The target is a bacterial protein containing an AtuA-like ferredoxin-fold domain. Its site is a patch of β-strand and loop bordered by helices, where aromatic side chains lie among charged ones. The binder is a nanobody. All structures and binding effects described here are computed, not measured.

Target sequence: MRVMLHEVAHCRAGDKGDTSILSLFPFDDRHFADLEREVTTERVREHLAGQVRGEVVRYVLPKLCALQFRCRQALDGGVTTSLALDTHGKGMSSRLLAMEIELSG

Starting nanobody: QLQLVESGGGLVQAGGSLRLSCTASGSYDDMGWFRQGPGKEREFVAYITSSDGNKYYADSVKGRFTISRDNAKNTLYLQMNSLKSEDTAVYYCAAIKFEIDFRTRVWGKGTRVTVSS

Computed backbone of the complex, before any changes:
Amino acid sequence: MRVMLHEVAHCRAGDKGDTSILSLFPFDDRHFADLEREVTTERVREHLAGQVRGEVVRYVLPKLCALQFRCRQALDGGVTTSLALDTHGKGMSSRLLAMEIELSG
Amino acid sequence: QLQLVESGGGLVQAGGSLRLSCTASGSYDDMGWFRQGPGKEREFVAYITSSDGNKYYADSVKGRFTISRDNAKNTLYLQMNSLKSEDTAVYYCAAIKFEIDFRTRVWGKGTRVTVSS
Repeated sequence: MRVMLHEVAHCRAGDKGDTSILSLFPFDDRHFADLEREVTTERVREHLAGQVRGEVVRYVLPKLCALQFRCRQALDGGVTTSLALDTHGKGMSSRLLAMEIELSG
Repeated sequence: QLQLVESGGGLVQAGGSLRLSCTASGSYDDMGWFRQGPGKEREFVAYITSSDGNKYYADSVKGRFTISRDNAKNTLYLQMNSLKSEDTAVYYCAAIKFEIDFRTRVWGKGTRVTVSS
């Protein structure tokens, strides 16, 4: 079953230097395995290609039921400035949540 | 032991409104509403985060349902407007407490909502 990420997860964005940090949490724990399988670094990099220019590293945090992505050189001049200038000010978390994934049955 | 108690469910005609409440016995960070219709898997309905107060809704309820939270009363609400027969379900409250390196999730026992034509 194909769904948009925002139907099954929420995402918090932050930064540290030139690195954007995205933390992805399923609303329901039973979907964590689907998130881990479907939301790969490759897909995140491709999906965010207009906003991320460098390396994407994923951390799997099972006890927090979360995936964390660190996206280097995500924005020109810094996260705050680029987020304010990018389309609609939603930033990388809203963009990530527009990804489609497959839920296993 | 921390517990969640839902209330406000009942029988309502299509197009009507209903307000669900969920009172928590302890302190939680995030809270949300889920539902399980007849013969269906549990599905996400609405969620509110404690860190920034952001609200999230399933596409099927967006524009019709409103989640809110009264921290002084430790109570979560779901205002359901323009109800449809497909909203018939047992509605569950859930709460999440984040610890340093793990999280705890607690479910309520549910409150039944039936929407008749």

Residues are numbered sequentially along each chain, not by an antibody scheme. At the start, the nanobody's Phe34, Phe44, Tyr47 and Tyr56 gather around target Phe27, and both tyrosines also meet target His10. Its third binding loop, CDR3, reaches target Phe25, Asp29 and the stretch from Lys63 to Cys65. Each round alters the best design so far, called the reference, and its changes are kept only if the variant ranks better.

Round 1 makes Asn54→Ser in CDR2 with Glu99→Tyr and Arg105→Phe in CDR3, and computed binding goes down sharply. In the reference, Arg105 forms a salt bridge with target Asp29 and a hydrogen bond to the backbone of target Phe27, while the other two positions make little contact. A phenylalanine side chain can form neither bond. However, the variant cannot be placed reliably on the target, so its contacts are unknown and no single change can be blamed.

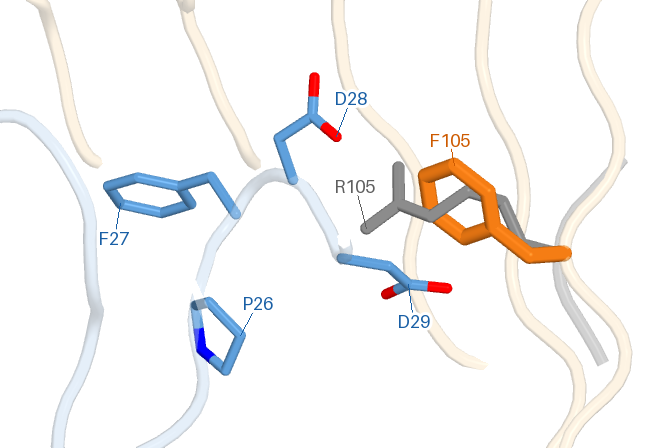
Arg105→Phe near target Phe27 and Asp29, with the old side chain gray, the new one orange and target residues blue. Here and below, any dashes link polar atoms that lie close in one sampled model; only those that persist from model to model count as bonds in the text.

Round 2 pairs Phe102→Gly with Arg103→Phe and ranks far worse. Binder Phe102 rests against target Lys63. Its neighbour Arg103 pairs with target Asp29, lies along Leu64 and Cys65, and shares a backbone hydrogen bond with Lys63. The variant has no dependable pose, perhaps because an aromatic ring cannot replace arginine's reach and charge.

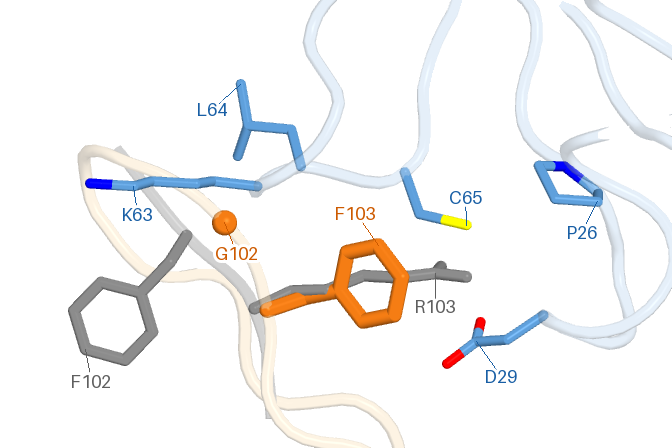
Arg103→Phe and Phe102→Gly beside target Asp29, Lys63, Leu64 and Cys65.

In round 3, Asp30→Gly, Tyr56→Trp and Asp101→Leu are predicted to be strongly deleterious. The two binder aspartates only graze the target, whereas Tyr56 sits against target His10 and Phe27. Tryptophan may be too bulky there, though no clear binding arrangement emerges to support that reading.

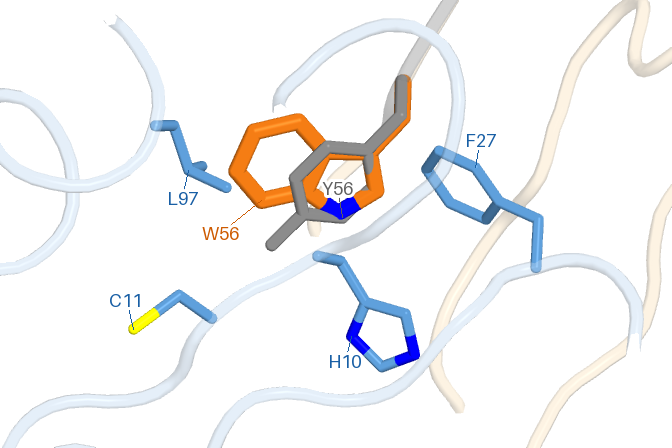
Tyr56→Trp with target His10, Phe27 and Leu97.

Round 4 tries Asp30→Lys and Phe102→Asn, which rank worse. The first reverses a CDR1 charge at the edge of target His10, and the second replaces the ring against target Lys63 with a small polar amide. The variant's placement is uncertain, leaving their effects unresolved.

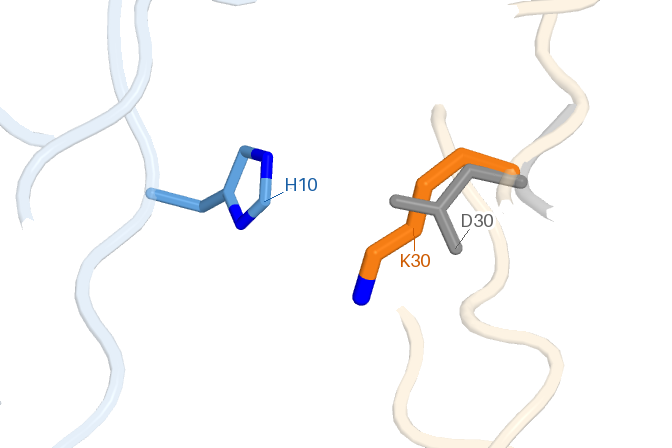
Asp30→Lys next to target His10.

Round 5 combines Arg103→Phe with Arg105→Lys and is expected to reduce affinity. Both binder arginines pair with target Asp29 in the reference. Lysine keeps one positive charge but lacks arginine's flat array of hydrogen-bond donors, and phenylalanine offers neither feature. Weaker polar anchoring may be why no settled pose appears.

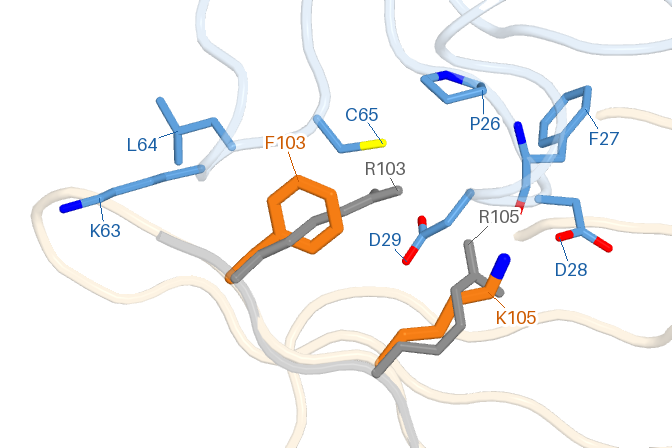
Arg103→Phe and Arg105→Lys around target Phe27, Asp29 and Leu64.

With Ile96→Val, Phe102→Gly and Arg105→Pro in round 6, computed binding goes far down. Binder Ile96 has no stable contact at this stage, while the other two changes remove side chains that meet target Lys63 and Asp29. Proline also restricts the backbone and could distort the end of CDR3, although there is no trustworthy pose in which to check this.

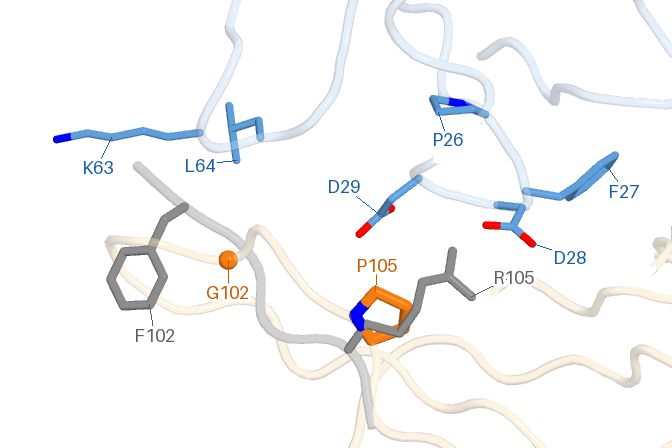
Arg105→Pro and Phe102→Gly with target Phe27, Asp29 and Lys63.

Round 7 introduces Tyr47→Phe and Arg103→Ala, and the variant ranks much worse. Binder position 47, against target His10 and Phe27, loses only its hydroxyl. Position 103 loses nearly the whole side chain that reaches target Asp29. That is the larger chemical change, but either could contribute to the poorly defined complex.

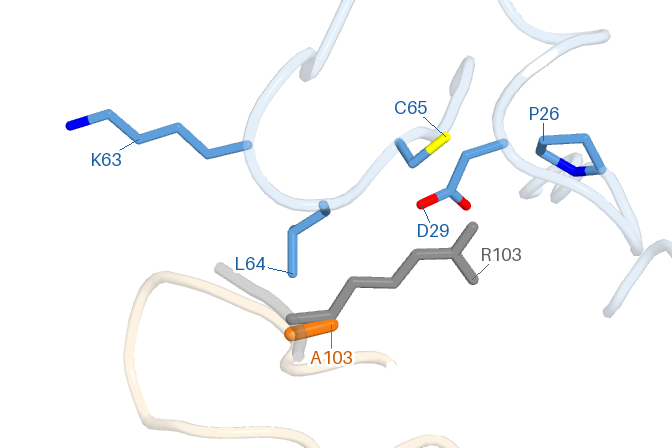
Arg103→Ala beside target Asp29, Leu64 and Cys65.

Round 8, Phe102→Ser with Arg103→Gly, is expected to reduce affinity greatly. Two large binder side chains covering target Lys63 to Cys65 give way to very small residues, and the charge facing target Asp29 goes too. The loop probably has less to grip with, and no reliable placement is found.

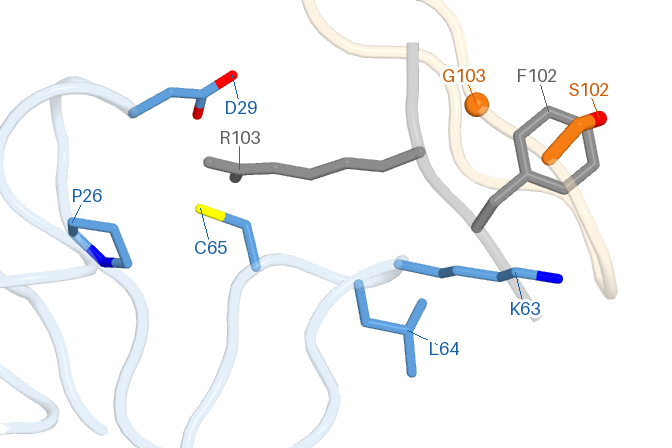
Arg103→Gly and Phe102→Ser near target Asp29, Lys63 and Leu64.

In round 9, Phe102→Asp and Arg103→Phe are predicted to be highly deleterious. An aspartate could in principle pair with target Lys63, but no convincing pose shows it doing so. Every variant lacking binder Arg103 has now fallen behind, which suggests that it matters, though it has never been changed alone.

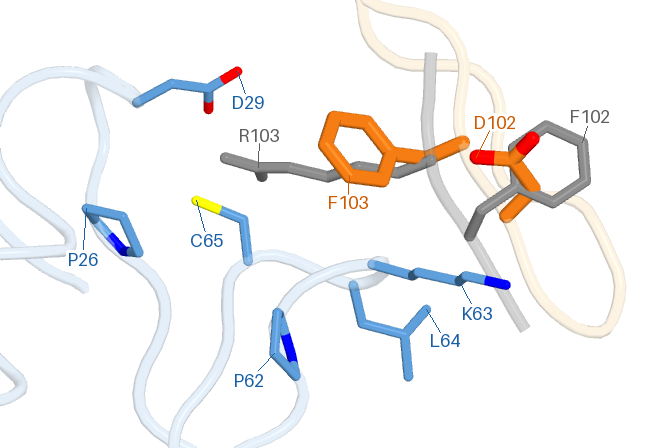
Arg103→Phe and Phe102→Asp with target Asp29 and Pro62 through Cys65.

Round 10 joins Glu99→Tyr to Phe102→Gly, and computed binding goes up. Binder Glu99 only brushed target Leu64, whereas Tyr99 makes a backbone hydrogen bond to target Arg12. Gly102 gives up the packing against target Lys63 and lightly touches Arg12 and Phe25.

The whole pose shifts. Binder Phe44 gains contact with target Glu7, binder Asn54 hydrogen-bonds to target Ser94, and binder Tyr56 reaches target His6. The nanobody's Arg42 loses its salt bridge to target Asp28 and its backbone hydrogen bond to target Arg30, but also escapes that arginine's like charge. Glycine's flexibility may let CDR3 settle differently. Both changes appeared earlier in losing variants, a reminder that a poor combination does not condemn each member. This design becomes the reference.

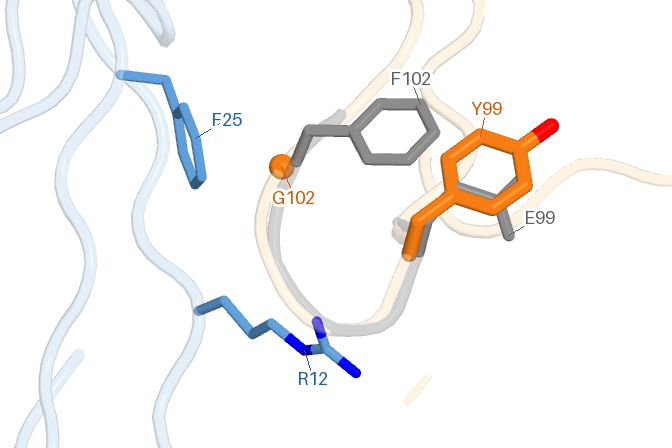
Phe102→Gly and Glu99→Tyr beside target Arg12 and Phe25.

Round 11 makes Ser50→Gly, Ile96→Val and Arg103→Pro, and ranks far worse. In the shifted reference, binder Arg103 lies against target His10 and Phe25 and hydrogen-bonds to the backbone of Pro26. Binder Ile96 also meets His10, while Ser50 has no lasting contact. Proline cannot supply arginine's interactions, making it the likeliest cause, though the variant's pose is undetermined.

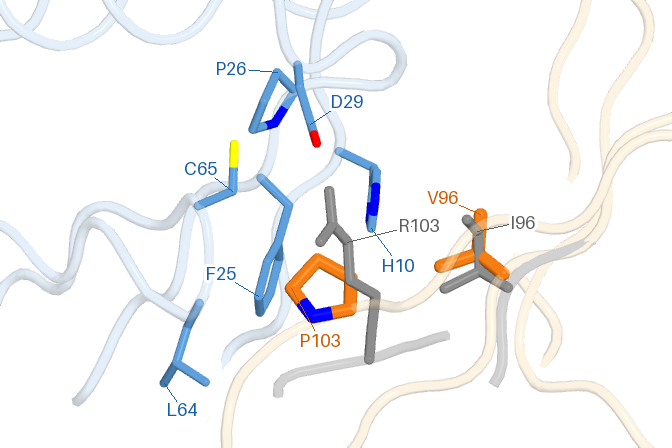
Arg103→Pro and Ile96→Val near target His10, Phe25 and Pro26.

In round 12, Ile100→Ala and Arg105→Ile are expected to enhance affinity. Binder position 100 skims target Arg12 both before and after. Ile105 trades the salt bridge to target Asp29 and the backbone hydrogen bond for packing against target Phe27, and binder Arg103 gains a hydrogen bond to target His10. Exposed salt bridges compete with water, so a nonpolar contact may be worth more here. Both changes are kept, and position 105 evidently need not be charged in this pose.

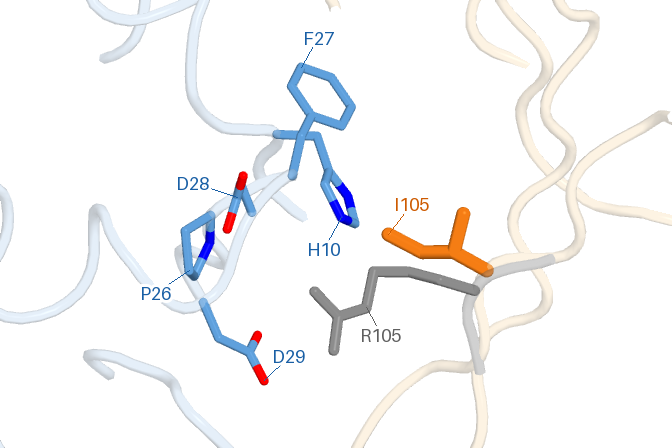
Arg105→Ile with target His10, Phe27 and Asp29.

Round 13 brings Asp52→Glu and Ile96→Tyr, and computed binding drops steeply. Binder Asp52 makes no persistent contact, but Ile96 sits directly against target His10. A large tyrosine ring may crowd that closely surrounded histidine, which would fit the absence of a well-defined pose.

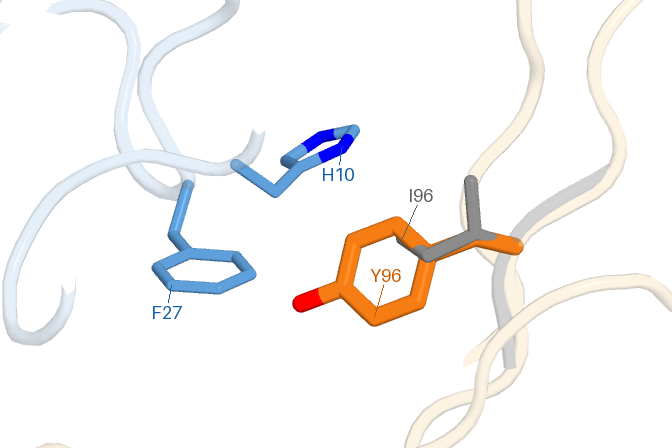
Ile96→Tyr beside target His10 and Phe27.

The changes in round 14, Tyr47→Asn and Tyr99→His, are predicted to be strongly deleterious. Asparagine is too short to cover target His10 and Phe27 as binder Tyr47 does. Histidine might preserve the backbone bond from position 99 to target Arg12, so suspicion leans toward position 47, but the complex is too uncertain to tell.

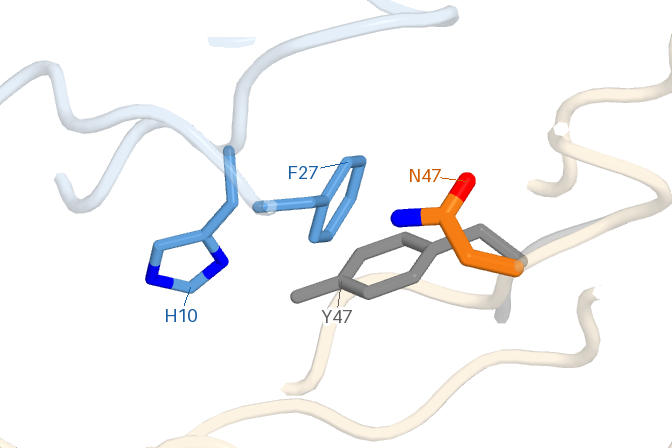
Tyr47→Asn next to target His10 and Phe27.

Round 15 couples Tyr47→Asn with Asn54→Ser and ranks much worse. The same ring is lost, and the shorter serine may not reach target Ser94, the hydrogen-bond partner of binder Asn54. No reliable pose results. Two large losses sharing one change strengthen the case for Tyr47 without isolating it.

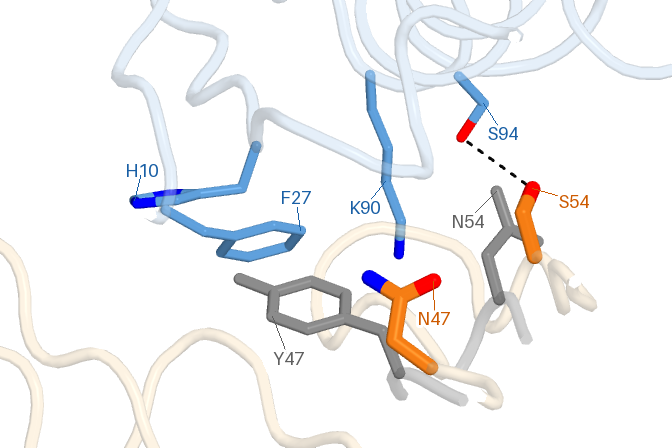
Asn54→Ser and Tyr47→Asn with target His10, Phe27, Lys90 and Ser94.

Round 16 applies Tyr56→Ser, Phe98→Asn and Ala100→Glu, which are expected to reduce affinity substantially. In the reference, binder Tyr56 contacts target His6 and Leu97 and hydrogen-bonds to Ser94, while binder Phe98 spans target His10, Arg12 and Phe25. The variant sits differently: Ser56 just grazes target Lys63, and Asn98 and Glu100 hold no consistent contact. Removing two broad aromatic surfaces plausibly undermines the earlier arrangement.

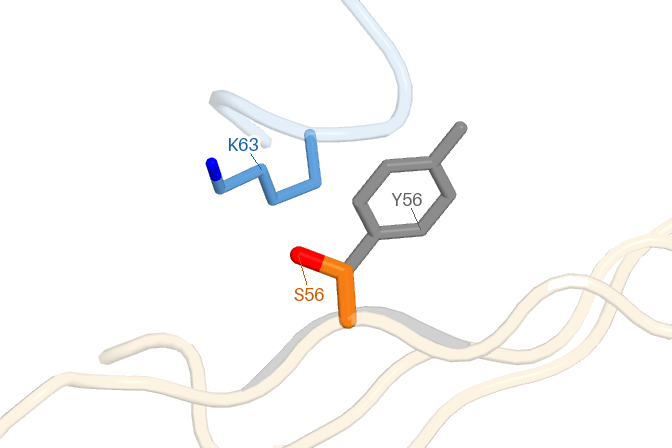
Tyr56→Ser shown with target Lys63.

In round 17, Tyr47→Ile and Ile96→Thr send computed binding far down. Both binder positions press on target His10, and Tyr47 also meets target Phe27. Isoleucine is hydrophobic but lacks a flat face, while threonine puts a hydroxyl into a nonpolar contact. Either could spoil the fit, and the variant has no clear placement.

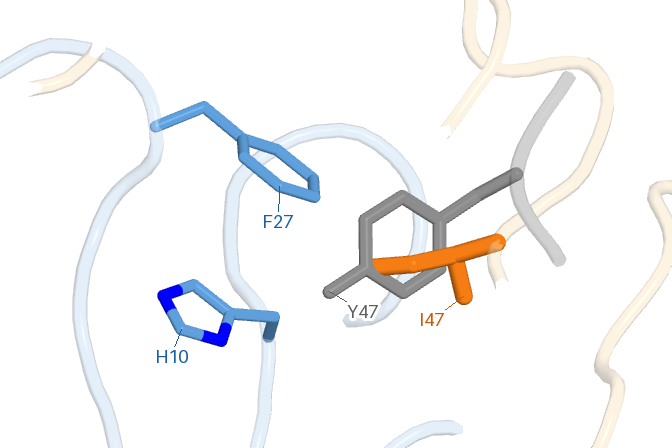
Tyr47→Ile near target His10 and Phe27.

Round 18 makes Tyr28→Thr, Lys55→Thr and Ile96→Val, which together are predicted to be beneficial and are kept. Binder positions 28 and 55 have no regular target contact before or after. Val96 preserves the packing against target His10 with one carbon fewer, and binder Phe98 loses its contact with target Phe25. These contacts do not explain the gain.

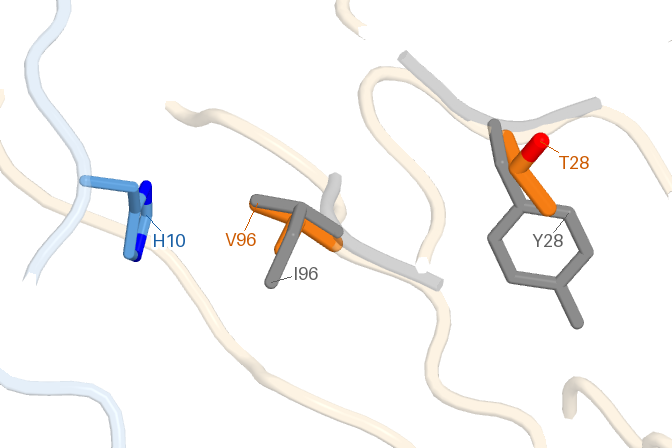
Ile96→Val and Tyr28→Thr, drawn with target His10.

This design is the best overall and ranks far better than the start. It carries Tyr28→Thr, Lys55→Thr, Ile96→Val, Glu99→Tyr, Ile100→Ala, Phe102→Gly and Arg105→Ile, and its interface is predicted with confidence.

Final nanobody: QLQLVESGGGLVQAGGSLRLSCTASGSTDDMGWFRQGPGKEREFVAYITSSDGNTYYADSVKGRFTISRDNAKNTLYLQMNSLKSEDTAVYYCAAVKFYADGRTIVWGKGTRVTVSS

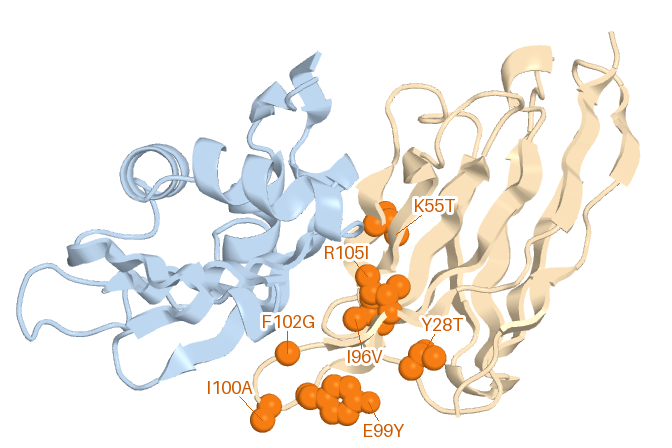
The whole final complex, with the target pale blue, the binder pale orange and side chains that differ from the start as orange spheres.

The predictions favor a binder that surrounds target His10 and Phe27 with aromatic and compact nonpolar side chains. Binder Phe34, Phe44 and Ile105 cover Phe27, binder Val96 and Phe98 cover His10, and Tyr47 bridges the two while hydrogen-bonding to the histidine. Arginine is favored at binder position 103, where it combines packing with hydrogen bonds to target His10 and the Pro26 backbone.

Around this core, the modelled interface uses binder Asn54 and Tyr56 to hydrogen-bond to target Ser94, with the tyrosine ring against target His6 and Leu97. Binder Tyr99 and Gly102 are favored as a pair, with Tyr99 engaging target Arg12. At the rim, binder Glu41 pairs with target Arg30, and binder Asp101 rests on target Leu64.

The predictions argue against replacing the binder's Arg103, removing its rings at 47, 56 or 98, placing a bulky or polar residue at 96, or putting proline at 103 or 105. Since every round changes several residues at once, each of these preferences is an inference from combinations.